# Changes to a nanobody against a STAS/SEC14 domain-containing protein

Target, the STAS/SEC14 domain-containing protein from Geobacter sp. FeAm09: MTILPHVHDTRSLTVFTAKGELTFDGQMAALRDFYNGTPTADVIWDLRMTSGNRISVVELRKIVVFIKQYADRRPPGRTALVSADNLDFGWGRVVEMYAEIENLPWHIRTFSSMSEATRWING

Starting nanobody binder, numbered sequentially along its chain: QVQLQESGGGLVQAGGSLRLSCKASGIDEPFDLSTWYRQAPGKERELVALIDIEGVSRTVDSVKGRFTISRDNVQNTVYLEMNNLKPEDTAVYYCNARLDSRNEHYWGQGTQVTVSS

Predicted structure:
């Protein structure tokens, strides 16, 4: 699994491009690097090249709890999840709800295209 | 093998109540996550509520205060209590359940809920 960040220089935006299967270890590595660096207010997770999801429910909860520890270090903003797979849409919706349960300070929404996600980030 | 069966749907007048059940068979362990979705004609399937193995639950804003999700681990059953039903709640309701040990999701066949005005 490969997750590569790209910081957009004009918009305080980080784009993560994921390939292969999503794994807990890969996701945590990307998140640790992001939050231990200088987190941007806006984030896009581009999951269109993923082949599946190996992240368990317990692991998802651990991810959300980890992110919550850094809530004060990231400026308020938006996180977009971009997936072309209908099953990933369902999982993206579950991620949105766990973020709400934990009261994360940024908005998370799931989209089927990068253009829709970028538009939401900009609007 | 593992099967989910929804029941409890039907026709009800606006303001009425229904209780949906999702009973699992072919499994000896509780699901890590259970979710109710609904799909109205001509619309995409939408998440309605979730409950996890630790009892953490949430409903979407459009049904907050009207719908309650619960689970009975002894019966391997998940419930959706629907109160103060509105015509816009008309949909086929699907349960979904996740087993982390198998990295699998299971779907029921759905149950129709029709709310007449």
């Amino acid at each position: 699994m490969t997750i590569l960040p790209h910081v957009h220089d004009t918009r305080s935006l980080t784009v993560f491009t994921a390939k292969g299967e999503l794994t807990f270890d890969g996701q945590m590595a990307a998140l640790r690097d992001f939050y231990n660096g200088t987190p941007t207010a806006d984030v896009i997770w581009d999951l269109r090249m993923t082949s599946g999801n190996r992240i368990s429910v317990v692991e998802l909860r651990k991810i959300v709890v980890f992110i919550k520890q850094y809530a004060d270090r990231r400026p308020p903003g938006r996180t977009a999840l971009v997936s072309a797979d209908n099953l990933d849409f369902g999982w993206g919706r579950v991620v949105e709800m766990y973020a709400e349960i934990e009261n994360l300070p940024w908005h998370i929404r799931t989209f089927s295209s990068m253009s829709e996600a970028t538009r939401w980030i900009n609007g | 093998q593992v099967q989910l069966q929804e029941s409890g749907g039907g026709l009800v007048q606006a303001g009425g109540s229904l209780r949906l059940s999702c009973k699992a068979s072919g499994i000896d362990e509780p699901f890590d996550l259970s979710t109710w979705y609904r799909q109205a004609p001509g619309k995409e399937r939408e998440l309605v509520a979730l409950i996890d193995i630790e009892g953490v639950s949430r409903t979407v804003d459009s049904v907050k205060g009207r719908f309650t999700i619960s689970r009975d681990n002894v019966q391997n059953t998940v419930y959706l209590e629907m109160n103060n039903l509105k015509p816009e709640d008309t949909a086929v309701y699907y349960c979904n359940a996740r087993l982390d040990s198998r990295n699998e999701h299971y779907w029921g066949q759905g149950t129709q809920v029709t709310v007449s005005s």

All structures and binding effects reported here were predicted, not measured.

## Round 1: CDR1 position 32

With binder aspartate 32 changed to arginine, predicted binding weakened. Asp32 had rested against target Val57, but the variant could not be placed reliably on the target, so no contacts were available to explain the loss.

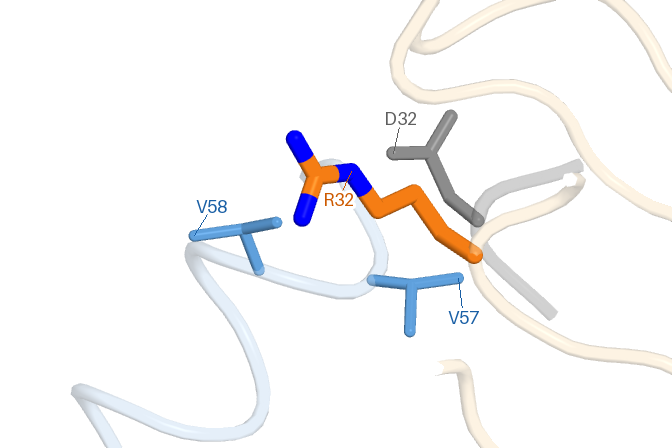
Aspartate 32 to arginine, with the old side chain gray, the new one orange, and target Val57 and Val58 blue. Each close-up shows one of several predicted models, with close polar atoms joined by dashes; some don't hold up in repeat predictions, and the text doesn't count them.

## Round 2: CDR2 position 57

Changing binder serine 57 to valine weakened modelled binding. Ser57 had made no lasting contact with the target, and the variant's placement was uncertain, leaving the result unexplained.

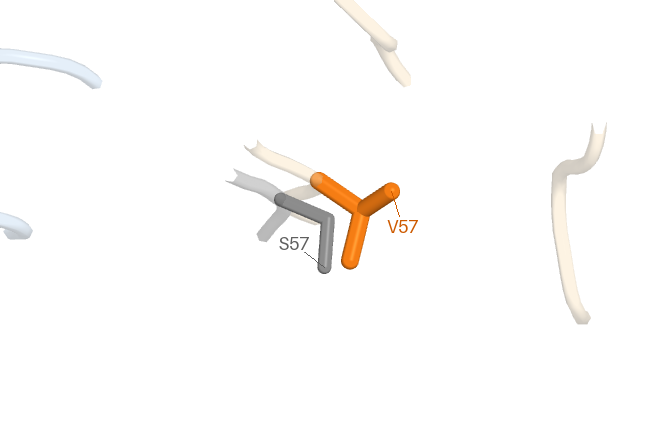
Serine 57 to valine, with no target residue near enough to draw.

## Round 3: CDR1 position 32

After the change of binder aspartate 32 to tryptophan, predicted binding appeared essentially unaffected. The binder shifted, and the ring met target Val58 instead of Val57. Binder Arg98 and Asn103 gained hydrogen bonds to the target backbone, while binder Asp100 lost its own and Leu50 left target Val94. Gains and losses may have cancelled, and the starting design was retained.

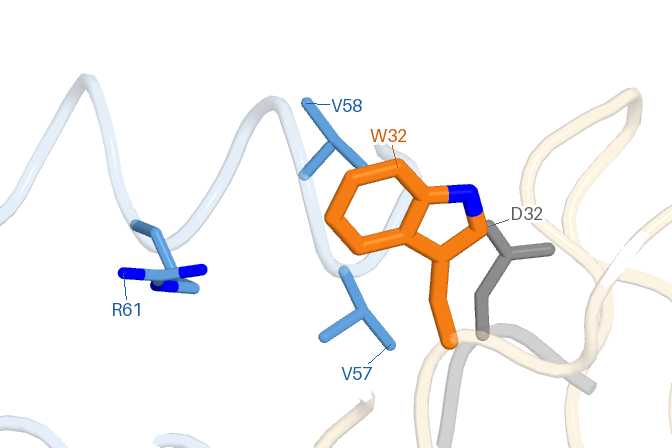
Aspartate 32 to tryptophan, beside target Val57, Val58 and Arg61.

## Round 4: CDR2 position 50

Computed against the best design so far, binder leucine 50 to aspartate was negative for binding. Leu50 had lain against target Val94 and Met97, and the variant found no dependable binding position. A carboxylate was probably too costly to strip of water on that nonpolar surface.

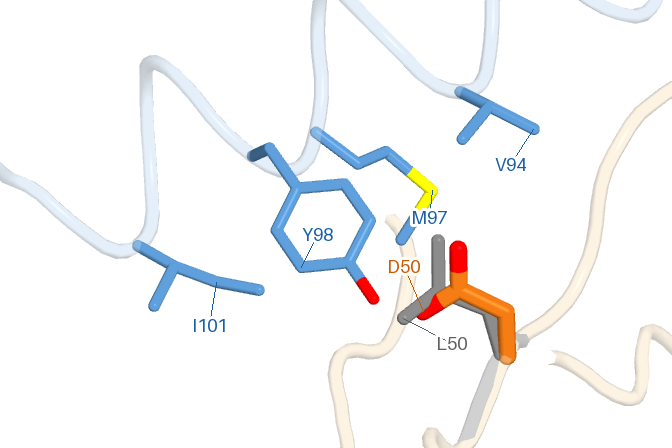
Leucine 50 to aspartate, overlaid on the earlier pose, with target Val94, Met97, Tyr98 and Ile101.

## Round 5: CDR2 position 50

Taken alone, binder leucine 50 to lysine was predicted to make binding far less tight. Again, no reliable arrangement replaced leucine's contacts with target Val94 and Met97. With both charges disfavored, the patch seemed to call for a hydrophobic partner, and Leu50 stayed.

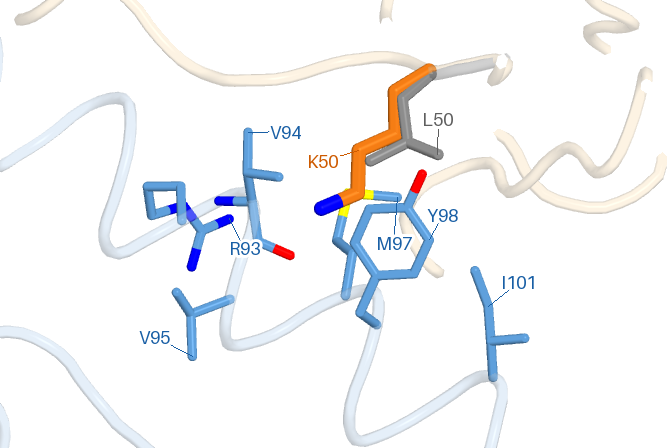
Leucine 50 to lysine, overlaid on the earlier pose, with target residues including Arg93, Val94, Met97 and Tyr98.

## Round 6: CDR2 position 58

In this model, arginine 58 to glycine appeared to leave the binder better at binding. Arg58 had leaned on target Met97, Glu100 and Ile101 and formed a salt bridge with Glu100, whereas glycine only grazed Met97 and Ile101. Binder Leu50 now reached target Tyr98, although binder Asp61 approached the like-charged target Glu100.

Removing a long side chain may have let the neighboring surface settle more comfortably, outweighing the lost salt bridge. Gly58 was carried forward.

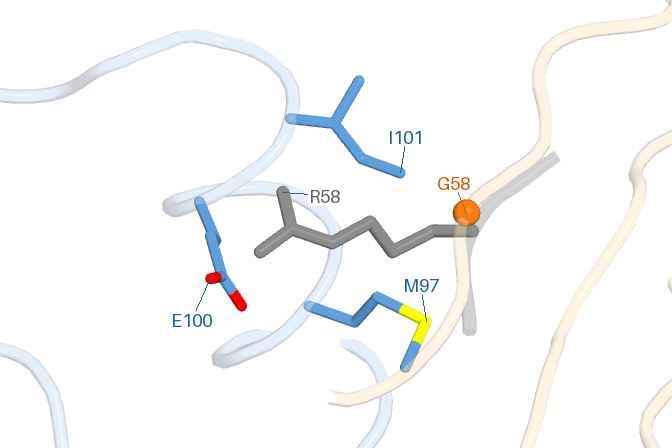
Arginine 58 to glycine, facing target Met97, Glu100 and Ile101.

## Round 7: CDR3 position 103

With binder asparagine 103 changed to arginine, predicted binding improved. Asn103 had only brushed target Asn53, while arginine lay against target Arg54 despite their shared charge. Binder Arg98 gained a salt bridge to target Asp88, and binder Val60 and His105 lost contact with target Met97 and Trp91, respectively. The new packing and salt bridge plausibly outweighed the repulsion and the losses. Arg103 joined Gly58 in the best design so far.

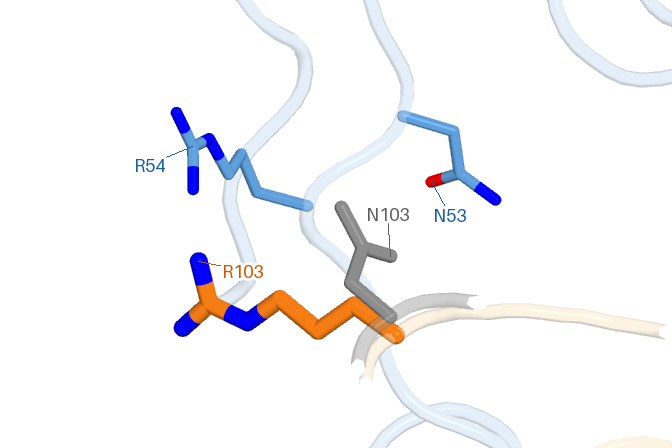
Asparagine 103 to arginine, beside target Asn53 and Arg54.

## Round 8: CDR2 position 52

Changing binder aspartate 52 to valine weakened computed binding. Asp52 had formed a salt bridge with target Arg61 and a hydrogen bond with target Tyr98. Valine instead made nonpolar contacts with target Val57, Val94 and Tyr98. The binder moved, bringing its Tyr37 to target Asn86 but separating its Arg98 from target Asp88. The added contacts apparently could not repay the lost charge pairs.

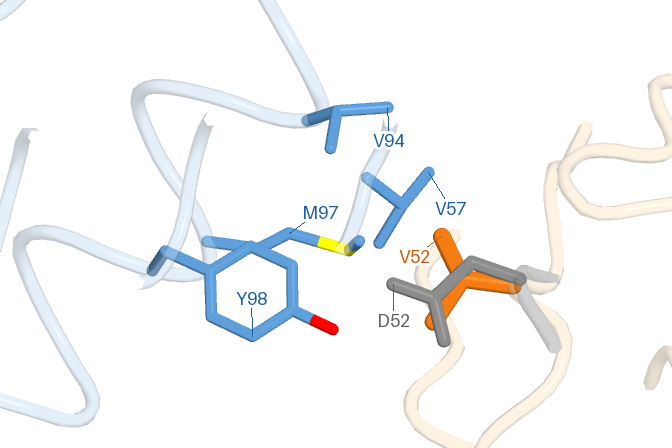
Aspartate 52 to valine, with the old binder overlaid on the new pose, near target Val57, Val94, Met97 and Tyr98.

## Round 9: CDR1 position 33

After the change of binder leucine 33 to glutamate, predicted binding appeared greatly diminished. Leu33 had nestled among target Val57, Val94 and Tyr98. Glutamate still touched both valines and even hydrogen-bonded to the tyrosine, but burying a charge there probably cost much more than that bond returned.

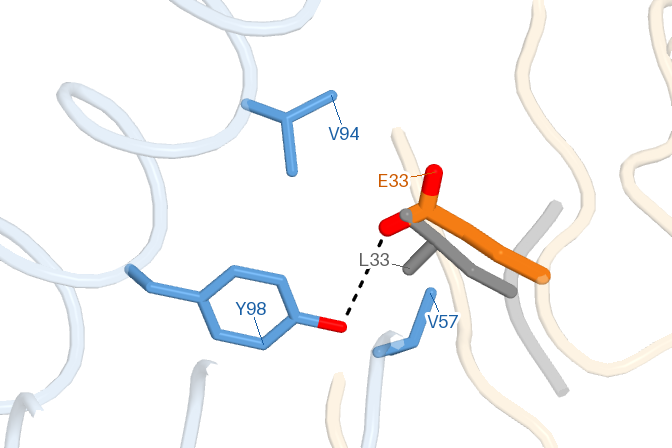
Leucine 33 to glutamate, among target Val57, Val94 and Tyr98.

## Round 10: CDR1 position 32

Computed against the best design so far, binder aspartate 32 to leucine was negative for binding. Aspartate had sat against target Val57, whereas leucine only skimmed Val57 and Val58. Binder Val60 regained target Met97, but binder Asp100 lost its hydrogen bond to the backbone of target Val57. Extra hydrophobicity seemed of little use without a close fit.

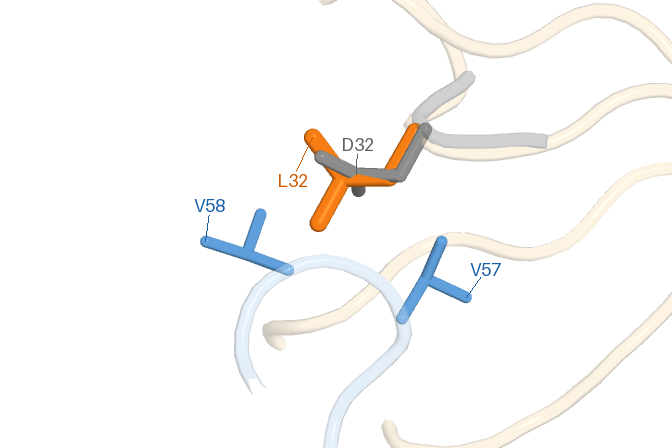
Aspartate 32 to leucine, near target Val57 and Val58.

## Round 11: CDR2 position 52

Taken alone, binder aspartate 52 to glycine was expected to make binding far less tight. The links to target Arg61 and Tyr98 vanished, leaving a faint touch on target Val57. The binder repositioned and found other contacts, but its Asp100 lost the backbone hydrogen bond. Together with the valine result, this suggested that the carboxylate at position 52 helped anchor the binder.

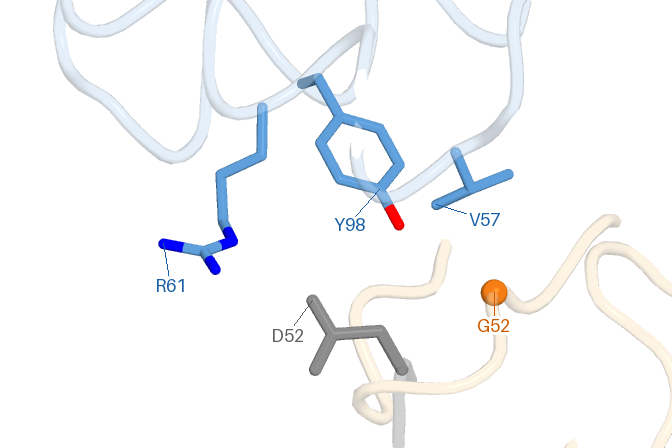
Aspartate 52 to glycine, with target Val57, Arg61 and Tyr98.

## Round 12: CDR3 position 98

In this model, arginine 98 to alanine appeared to leave the binder worse at binding. Arg98 had paired with target Asp88, hydrogen-bonded to the backbone of target Phe89 and rested on target Trp91. Alanine reached none of them and scarcely met target Val57. Binder Glu54 also lost its salt bridge to target Arg61. A new contact between binder His105 and target Phe89 was apparently too little compensation.

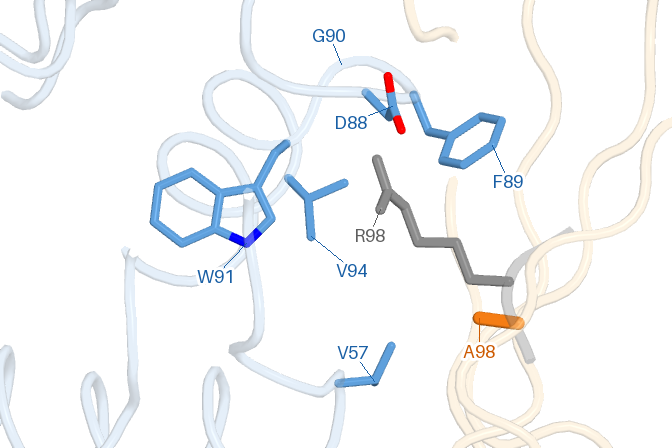
Arginine 98 to alanine, with target residues including Val57, Asp88, Phe89 and Trp91.

## Round 13: CDR2 position 58

With binder glycine 58 changed to methionine, predicted binding weakened sharply. Methionine pressed against target Met97, Glu100 and Ile101, where glycine had made hardly any contact, so the contacts alone did not explain the loss. One reading was that it restored the crowding of the original arginine without the offsetting salt bridge. Gly58 stayed.

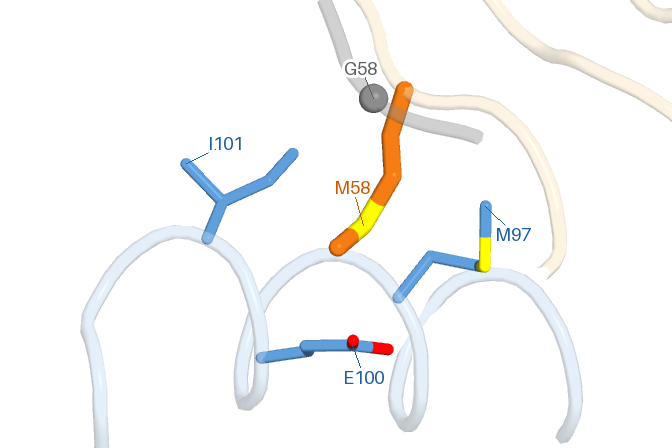
Glycine 58 to methionine, facing target Met97, Glu100 and Ile101.

## Round 14: CDR2 position 54

Changing binder glutamate 54 to arginine weakened modelled binding. Glu54 had formed a salt bridge with target Arg61. The new arginine still touched that residue, but set positive charge against positive charge, and binder Asp52 lost its bridge to it as well. The reversal seemed to disrupt the whole acidic grip on target Arg61.

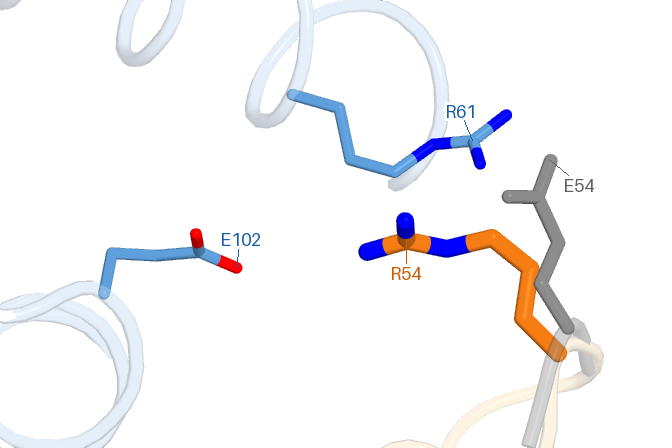
Glutamate 54 to arginine, near target Arg61 and Glu102.

## Round 15: CDR3 position 104

After the change of binder glutamate 104 to lysine, predicted binding appeared enhanced. Neither side chain touched the target consistently. Nearby, binder His105 gained contact with target Phe89, while binder Arg98 left target Trp91. These contacts gave no clear explanation, though the charge reversal may have altered the loop's shape or electrostatics. Lys104 was carried forward with Gly58 and Arg103.

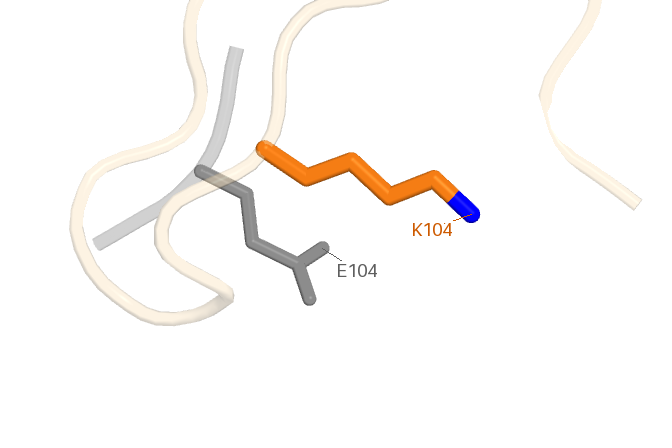
Glutamate 104 to lysine, with no target residue near enough to draw.

## Round 16: CDR2 position 54

Computed against the best design so far, binder glutamate 54 to asparagine was strongly negative for binding. The shorter, neutral side chain gave up the salt bridge to target Arg61 and found no stable partner. Binder Leu47 gained target Arg93, but binder Arg98 and His105 lost their bonds to target Asp88, and binder Trp107 left target Phe89. Losing this charge pair may have loosened distant parts of the interface.

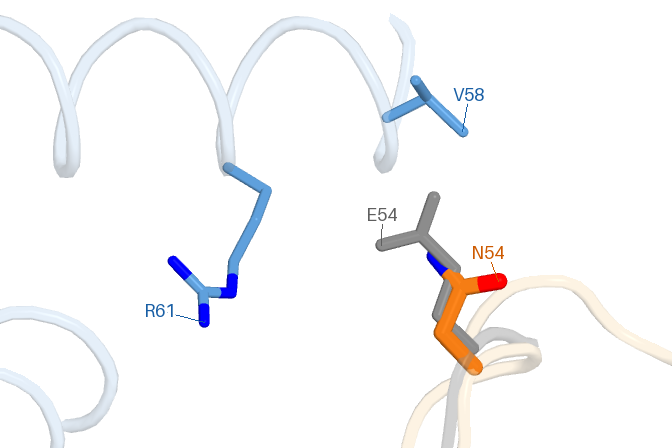
Glutamate 54 to asparagine, near target Val58 and Arg61.

## Round 17: CDR1 position 33

Taken alone, binder leucine 33 to proline was predicted to make binding much less tight. Leucine had spanned target Val57 and Val94, but proline reached only Val57. Despite some new packing elsewhere, binder Asp100 lost its hydrogen bond to the target backbone. Proline probably underfilled the hydrophobic site, and its rigid ring may have distorted the loop.

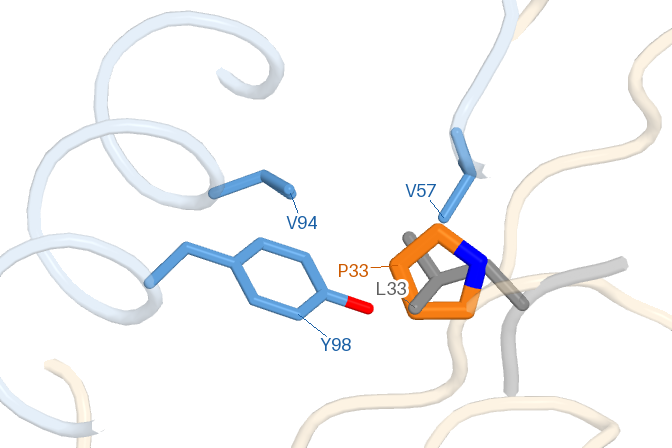
Leucine 33 to proline, among target Val57, Val94 and Tyr98.

## Round 18: CDR3 position 98

In this model, arginine 98 to lysine appeared to leave the binder about as good at binding as before. Lysine preserved the salt bridge to target Asp88. Binder Leu47 gained contact with target Arg93, while binder Arg103 came away from target Arg54. Set beside the alanine result, this suggested that a long, positive side chain was the main requirement. Arg98 was retained.

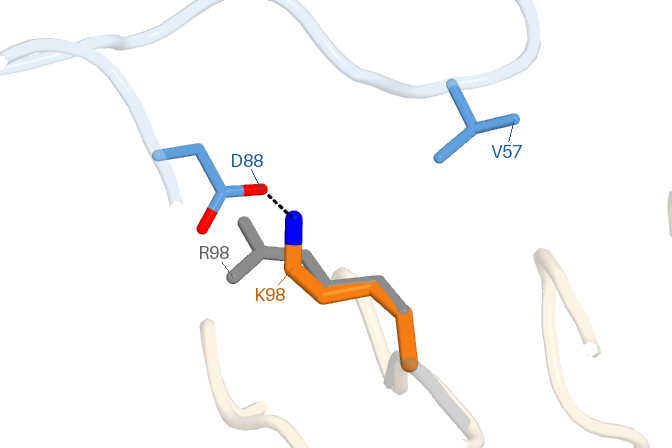
Arginine 98 to lysine, with target Val57 and Asp88.

## Round 19: CDR2 position 50

With binder leucine 50 changed to glycine, predicted binding weakened greatly. Leucine's cover over target Val94 and Met97 dwindled to a glancing contact with Met97. Because glycine introduced no charge, the result pointed to a need for the nonpolar bulk itself. Leu50 stayed.

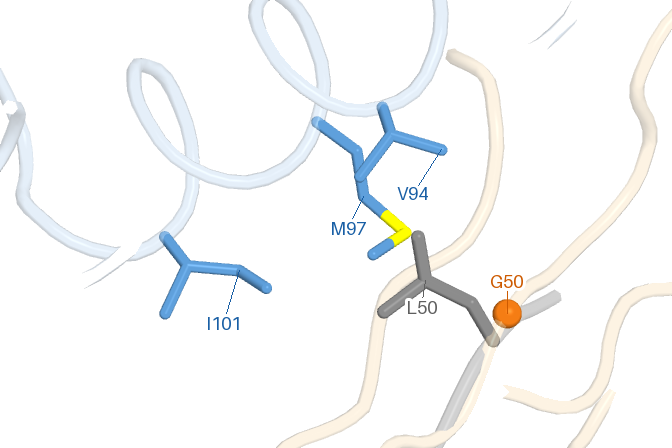
Leucine 50 to glycine, facing target Val94, Met97 and Ile101.

## The resulting design

The best design overall combined arginine 58 to glycine, asparagine 103 to arginine and glutamate 104 to lysine. It was predicted to bind far better than the starting nanobody, and its interface was modelled with confidence.

Final sequence: QVQLQESGGGLVQAGGSLRLSCKASGIDEPFDLSTWYRQAPGKERELVALIDIEGVSGTVDSVKGRFTISRDNVQNTVYLEMNNLKPEDTAVYYCNARLDSRRKHYWGQGTQVTVSS

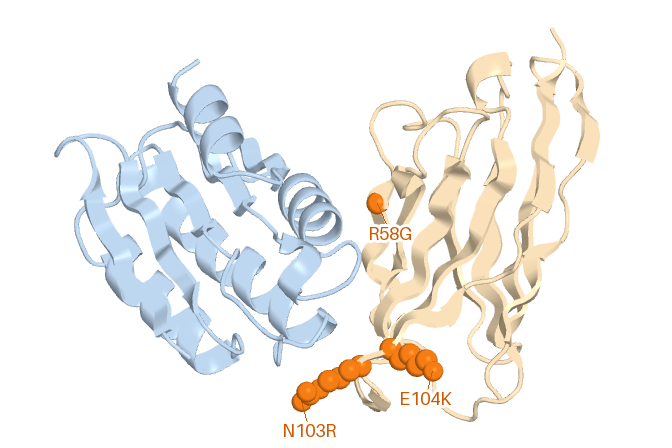
The whole final complex, with the target pale blue, the binder pale orange, and side chains that differ from the start as orange spheres.

## What this target wants from a binder

The predictions favored a hydrophobic center, with binder Leu33 on target Val57 and Val94, and binder Leu50 on target Val94 and Met97. Around it they favored matched charges: acidic binder residues 52 and 54 facing target Arg61, with Asp52 also bonding to target Tyr98, and arginine or lysine at binder position 98 facing target Asp88.

Further positive charge in CDR3 was also favored. In the final model, binder Arg103 formed a salt bridge with target Glu21, while binder Lys104 presumably acted indirectly. Glycine was the best residue tried at binder position 58, and nothing tried at position 32 improved on aspartate.

The predictions argued against charging or shrinking either central leucine, removing the acids at binder positions 52 and 54 or the positive charge at 98, and placing a long side chain at 58, even when it added contacts.